Nanobody substitutions at an interface with ribosome-binding factor A

The target was ribosome-binding factor A from unclassified Elusimicrobiota: MYSRNDRLKELYKELITRLLREVKDPGLTGFLTVTDLSLSVDRKTATVYYSILGSEAEREAAGKALLRAAPYLRVLLKKKVAVKVVPNIVFEYDETPRKASRIDELLNKLEQEKGA

The starting nanobody, numbered sequentially along its chain, was: QVQLQESGGGLVQAGGSLRLSCAASGRTSGIYFMGWYRQAPGKERELVATIDSDGDPNYADSVRGRFTIARDNAKNTVYLQMNSLNPEDTAVYYCNADKVDFRLITPDEYWGQGTQVTVSS

In silico complex, binder last:
């Protein structure tokens, strides 16, 4: 059985992902993925990890758009949950998918050269 | 630019039922949440129920199982069916609507003037 924090973490991740789908900010032009969410022990801060499949410019624009959206998403989250303390939302870029994709590209390139 | 008009409040005996309605008019495009809050004398305003544009409801624990929220998107109207009422449900009930607009620092939300619900023992 998951702990209460684990269940809240998964709930907030699902809700924030759904609410982000409604965002029409022009800074969100890349493919955004919520990769993880961590919830502080006191449940006052939720850190949303995300990645962007796109250019560096698209990543920078998405970061600014999410910074603008974070307090608004907290207010919207209040309407989706019946808890006493709704966390502040902080976004943090997750380099893991980008680094993994770059490695896959290098491996594919080496395989193509080897097959010749 | 959105006006909310509540109706359906009144006096009801404990164990009874009441149905609240709230119609939104004006510039209603983009309303994502609609819902009900209440405020009893000497208490802070509290969430009762909300419903999003997909029809997914959320309820306060104190009303879960007794109240049902429903939404008619074509009429921009939200309803609150209140069953098994008790005196602790006595309050002014406020309709609320919220547009999702990430160009704003704060949500673009709207409130009705409120309707009194009184539950006699």
């Amino acid at each position: 059985m998951y702990s209460r924090n684990d269940r809240l973490k998964e709930l907030y991740k699902e809700l924030i992902t759904r609410l982000l789908r409604e965002v029409k900010d022009p800074g969100l032009t890349g493919f955004l993925t919520v990769t993880d969410l961590s919830l502080s022990v006191d449940r006052k801060t939720a850190t949303v990890y995300y990645s962007i499949l796109g250019s560096e410019a698209e990543r920078e624009a998405a970061g600014k758009a999410l910074l603008r959206a974070a307090p608004y998403l907290r207010v919207l989250l209040k309407k989706k949950v019946a808890v006493k303390v709704v966390p502040n939302i902080v976004f943090e870029y997750d380099e893991t998918p980008r680094k993994a994709s770059r490695i896959d590209e290098l491996l594919n390139k080496l395989e193509q050269e080897k097959g010749a | 630019q959105v006006q909310l008009q509540e109706s359906g409040g009144g006096l009801v005996q404990a164990g009874g039922s009441l149905r609240l309605s709230c119609a939104a008019s004006g510039r209603t495009s983009g309303i994502y949440f609609m819902g009900w809050y209440r405020q009893a004398p000497g208490k802070e305003r509290e969430l009762v129920a909300t419903i999003d544009s997909d029809g997914d409801p959320n309820y306060a624990d104190s009303v879960r199982g007794r109240f049902t929220i429903a939404r008619d998107n074509a009429k921009n109207t939200v309803y609150l069916q209140m069953n098994s009422l008790n005196p602790e449900d006595t309050a002014v009930y406020y309709c609320n609507a919220d547009k999702v607009d990430f160009r704003l620092i704060t949500p673009d939300e709207y409130w009705g003037q409120g309707t009194q619900v009184t539950v006699s023992s």

All structures and binding outcomes described here were computed, and none was checked by experiment.

The first variant carried E109W in CDR3. The starting nanobody, its parent, had no reliably modelled position on the target, so no partners could be assigned to E109. Predicted affinity was essentially unchanged. Trading the acid for a large aromatic side chain left the binding mode just as uncertain, and the substitution was dropped.

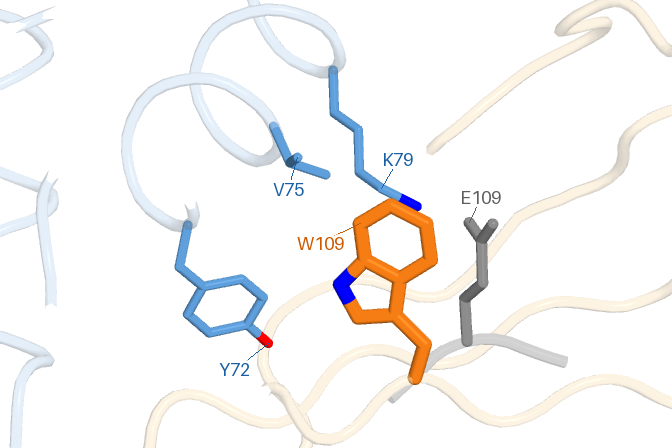
E109W near target Y72, V75 and K79, with the old side chain in gray, the new one in orange and target residues in blue. Dashes in these pictures mark polar contacts in a single prediction; a bond that most other predictions lack is treated as absent in the text.

D98E lengthened another CDR3 acid whose partners were unknown. This variant underperformed in silico. It kept the charge and added only a methylene group, but without a dependable model of either complex, the decline could not be traced to a contact.

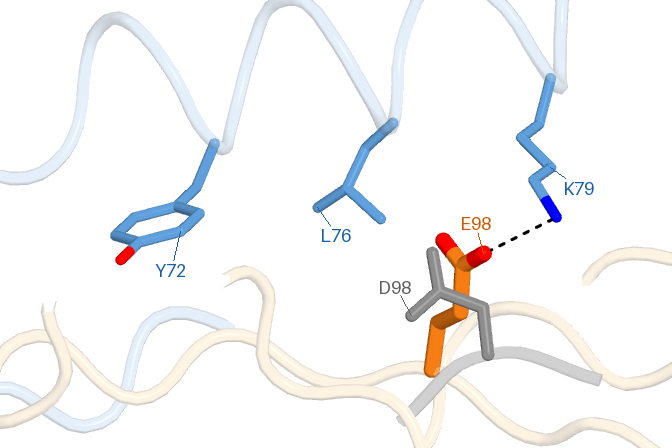
D98E with target Y72, L76 and K79.

Y32L/F33W altered adjacent aromatic residues in CDR1, neither of which had defined contacts. The pair was inferior by the score. Its placement also remained unresolved, and the effects of shrinking one side chain and enlarging the other could not be separated.

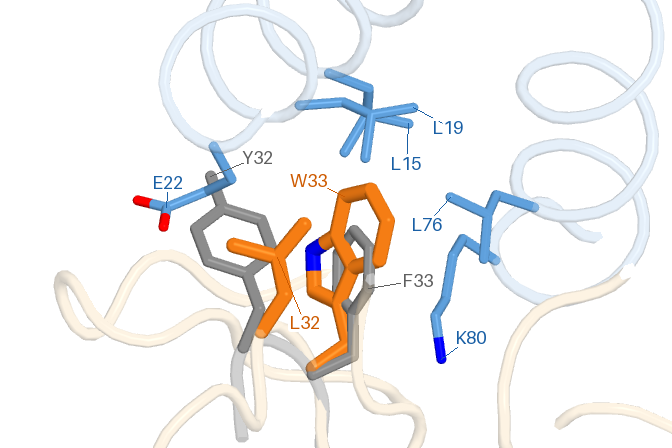
Y32L/F33W with target L15, L19, E22, L76 and K80, the old binder laid onto the new pose.

S53R/P107S combined a substitution in CDR2 with one in CDR3, again at positions without assignable partners. Predicted affinity increased, and the variant became the parent. A credible binding mode now appeared, in which binder R53 formed a salt bridge with target E22 while binder S107 only grazed target Y72 and V75. The charge pair may have helped to orient the nanobody, and removing proline may have freed the CDR3 backbone, but neither substitution was tested alone.

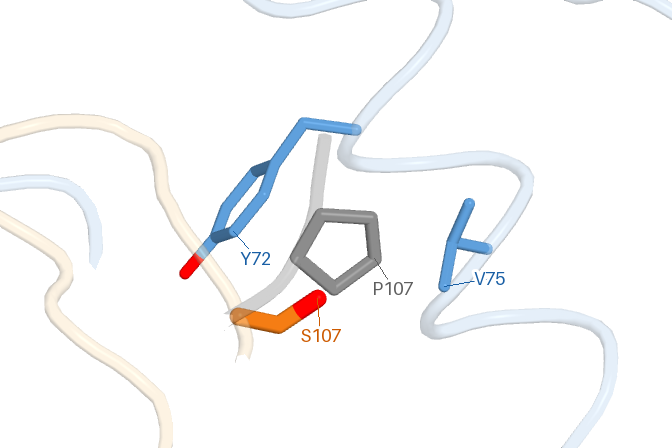
P107S with target Y72 and V75.

D52S/F102L changed CDR2 and CDR3 together. Binder D52 had formed a salt bridge with target K80. Binder F102 had rested against target E22, V23, Y72 and L76, with a main-chain hydrogen bond to the backbone of target K24. The variant was expected to be a much weaker binder, and it no longer had a well-defined position. Serine cannot supply the charge that complements a lysine, and leucine offers less surface than phenylalanine, so either loss could have contributed.

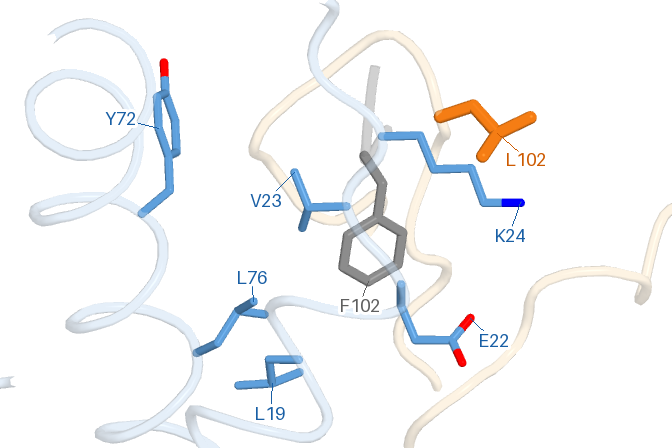
F102L with target L19, E22, V23, K24, Y72 and L76.

V100W enlarged a CDR3 side chain that lay against Y72 and L76 on a target helix. It underperformed the parent in silico. The complex could not be modelled with confidence, which suggested that a patch suited to a compact valine had too little room for an indole ring.

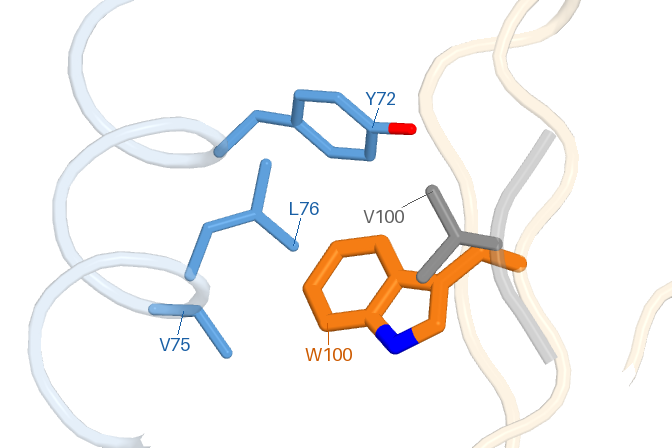
V100W with target Y72, V75 and L76.

I105L replaced a CDR3 isoleucine that touched target Y72. The variant was superior by the score and was carried forward. Leucine kept the contact with Y72 and also reached target R68 and A69, while elsewhere binder D98 came to lie against target K79. The two isomers are similar in size and hydrophobicity, so the gain probably came from shape: branching one carbon farther from the backbone seemed to let leucine cover more of the helix surface.

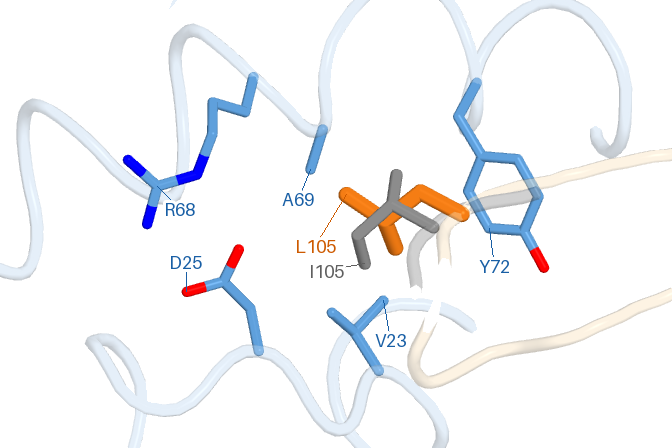
I105L with target V23, D25, R68, A69 and Y72.

R53S/N58R restored the original serine at one CDR2 position and introduced arginine at another. Binder R53 had paired with target E22, and binder N58 had lain against target K80 and V81 while hydrogen-bonding to the backbone of target K79 and V81. Predicted affinity decreased sharply, and no reliable binding mode remained. The variant gave up the arginine beside E22, removed an amide suited to bonding with exposed backbone, and put a positive charge near the target's lysines. Any of these could have been costly.

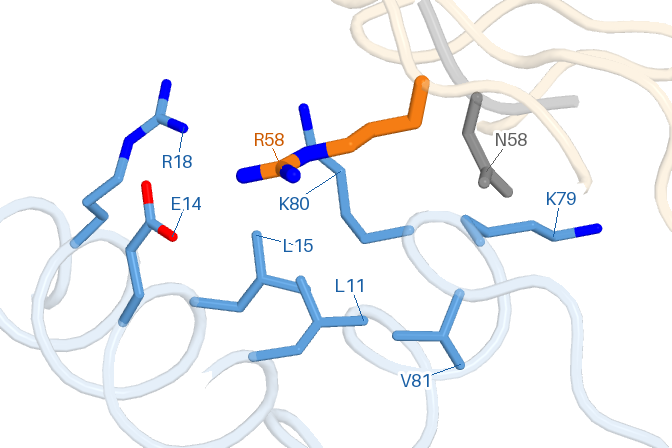
N58R with target L11, E14, L15, R18, K79, K80 and V81.

In R53Y/L105F, aromatic rings replaced the arginine that paired with target E22 and the leucine that covered target R68, A69 and Y72. The result was expected to be a weaker binder. Binder Y53 made no lasting contact with the target, whereas binder F105 kept the leucine's partners and extended to target V23 and D25. The lost salt bridge may have outweighed the added packing, or the ring at 105 may itself have fitted poorly; the pair could not distinguish these explanations.

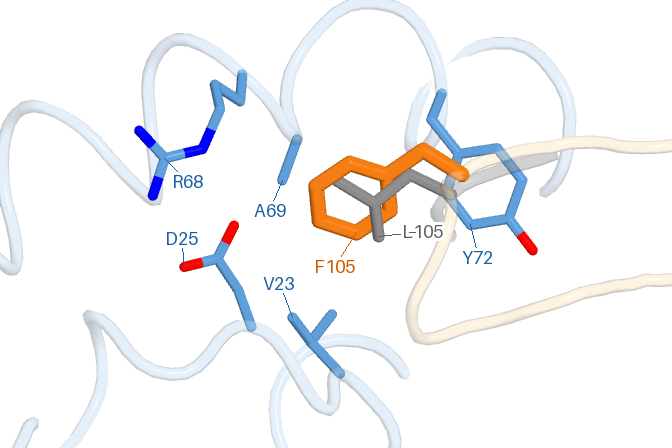
L105F with target V23, D25, R68, A69 and Y72.

F102R put a charged side chain in place of the CDR3 phenylalanine that contacted target E22, V23, Y72 and L76 and bonded through its backbone to target K24. It outperformed the parent in silico and replaced it. Binder R102 kept the backbone bond, lay along target E22 and K24, formed a salt bridge with E22, and donated a hydrogen bond to the backbone of target R21. Binder Y32 also gained contact with target E22, and binder L105 with target V23.

There were apparent costs. Binder V100 lost contact with target L76, binder D101 lost a backbone hydrogen bond to target Y72, and the new arginine sat near the like charge of target K24. These were probably outweighed because a guanidinium group suits the end of a helix, where an acid and a backbone carbonyl were both available to it.

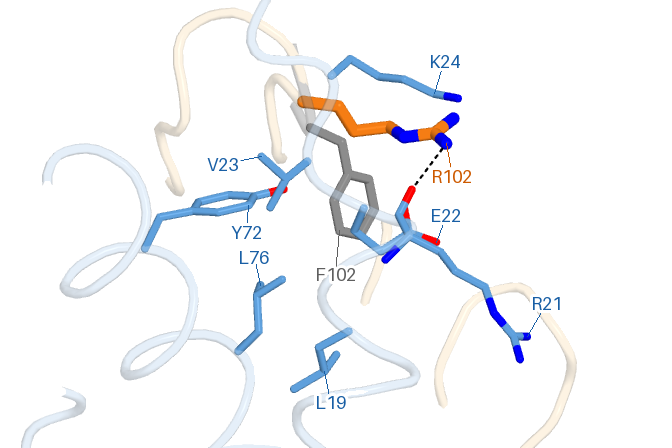
F102R with target L19, R21, E22, V23, K24, Y72 and L76.

R53N substituted the CDR2 arginine, which in the new parent only brushed target E22. The variant was far inferior by the score. Asparagine found no steady partner, and other interactions disappeared: binder Y32 left target E22, binder D56 lost a salt bridge with target R18, and binder R102 lost its bond to the backbone of target R21. The slight direct contact of R53 did not explain so large a decline. Its length or charge may have supported the surrounding network, an inference consistent with the poorer results of the variants carrying serine or tyrosine there.

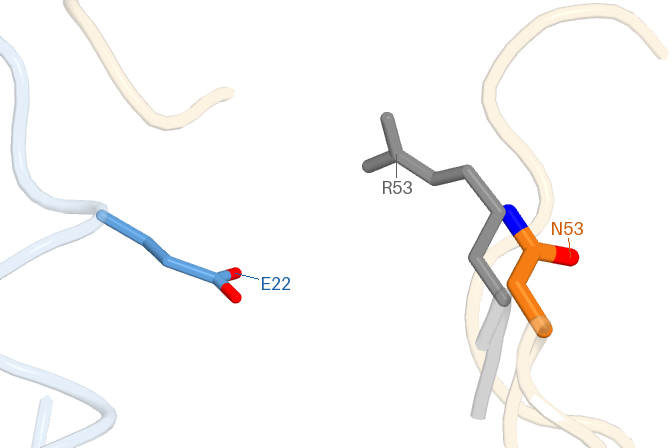
R53N with target E22.

D98L/R102F made two CDR3 positions hydrophobic. Binder D98 had formed a salt bridge with target K79, and binder R102 had engaged target R21, E22 and K24. Predicted affinity decreased steeply, and the nanobody could no longer be placed reliably. Returning to phenylalanine undid an earlier gain, but previous parents had held a defined position with that residue. Removing the acid beside K79 therefore probably added to the damage, although D98L was not tested alone.

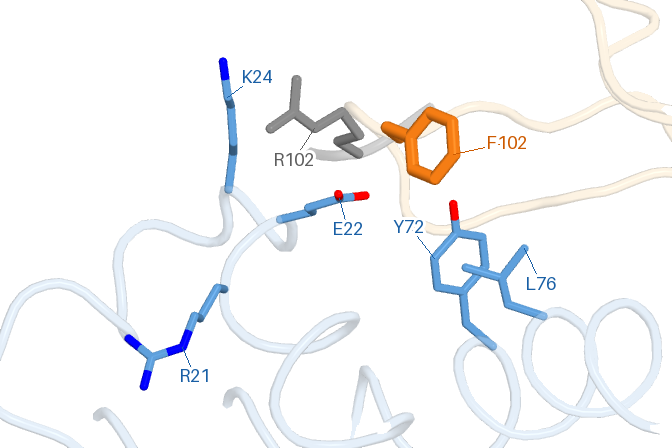
R102F with target R21, E22, K24, Y72 and L76.

D101M changed a CDR3 aspartate that had only marginal contact with target Y72. This variant underperformed in silico. Methionine made equally little contact, and the neighboring binder V100 lost its packing against Y72. The aspartate may have helped to maintain the loop's shape, so that replacing it displaced a neighbor without providing anything in return.

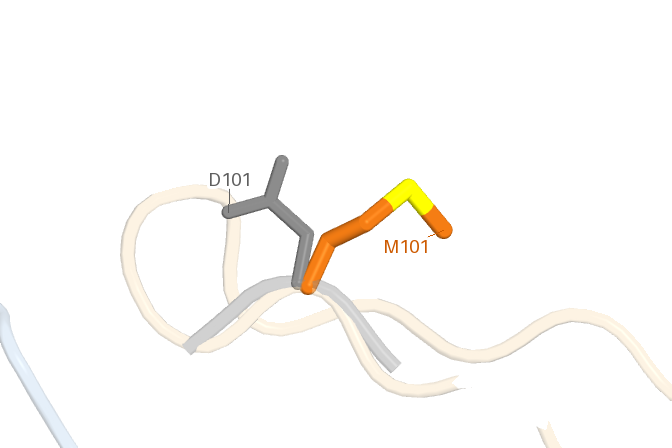
D101M, with no target residue close enough to be drawn.

S107R lengthened a CDR3 side chain that just reached target V75. The variant was about level with the parent by the score and was not retained. Arginine packed against V75, but binder Y37 in the framework lost a hydrogen bond to target K79, and binder E109 lost a salt bridge with the same lysine. The local gain and these losses may have cancelled.

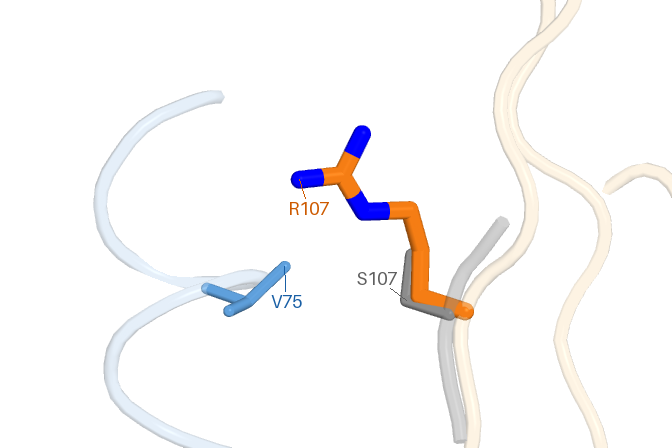
S107R with target V75.

T106S removed a methyl group from a CDR3 residue at the fringe of target Y72. Predicted affinity held steady, and the parent was kept. Serine made the same glancing contact, suggesting that the methyl group contributed little to recognition.

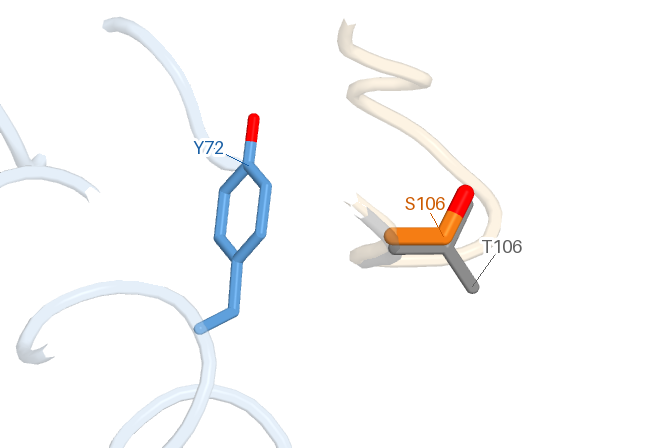
T106S with target Y72.

L105Y replaced the CDR3 leucine that now lay against target V23, R68, A69 and Y72. The variant was expected to be a far weaker binder. Tyrosine kept all of those partners and added packing and a hydrogen bond with target D25, but binder R102 lost its bond to the backbone of target R21. The longer, rigid side chain may have shifted CDR3 away from its preferred fit. Together with the poorer variant containing phenylalanine here, this suggested that reaching more target residues did not make up for losing the shape of leucine.

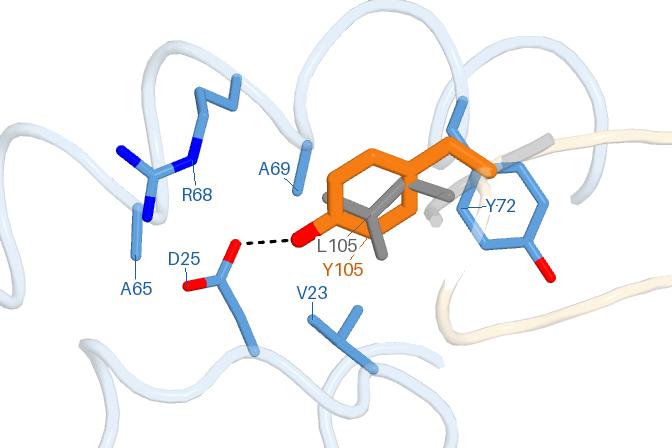
L105Y with target V23, D25, A65, R68, A69 and Y72.

The best design overall carried S53R/F102R/I105L/P107S. It was far superior to the starting nanobody by the score, although its predicted interface was only moderately confident. Its sequence was: QVQLQESGGGLVQAGGSLRLSCAASGRTSGIYFMGWYRQAPGKERELVATIDRDGDPNYADSVRGRFTIARDNAKNTVYLQMNSLNPEDTAVYYCNADKVDRRLLTSDEYWGQGTQVTVSS

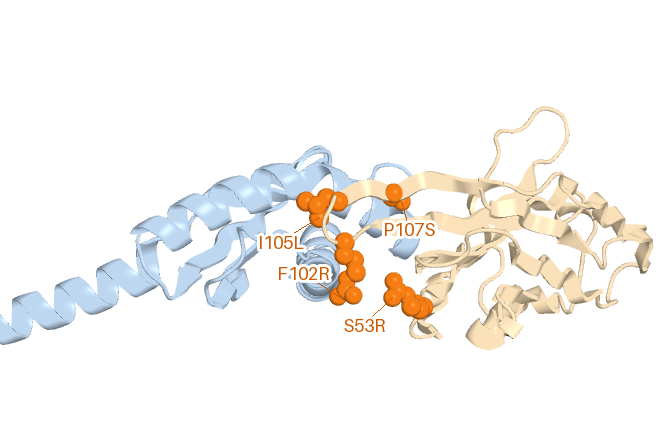
The final complex, with the target in pale blue, the binder in pale orange and side chains that differ from the start as orange spheres.

The predictions favored a binder that met this target's charged regions with complementary groups and its hydrophobic helix face with modest aliphatic side chains. Around target R21, E22 and K24, they favored arginine at binder position 102, supported by Y32 and by an arginine at 53 that mattered more than its direct contact implied. Along target Y72 and its neighbors, they favored valine at binder position 100 and leucine at 105.

Target K79 and K80 were best met, in the models, by acids and hydrogen-bonding groups. Binder D98, E109, Y37 and N96 surrounded K79, binder D52 paired with K80, and binder T50 and N58 bonded to the adjacent target backbone. Binder F33 lay across target L76 and both lysines, and binder D56 paired with target R18. Support for these positions came mainly from modelled contacts and paired substitutions, so their individual importance was less certain.

The predictions disfavored large aromatic rings at binder positions 100 and 105, loss of arginine at 53, methionine in place of D101, and variants that removed the polar partners of target K79 and K80. Binder positions 106 and 107 tolerated the substitutions tried on the best design, with no predicted gain.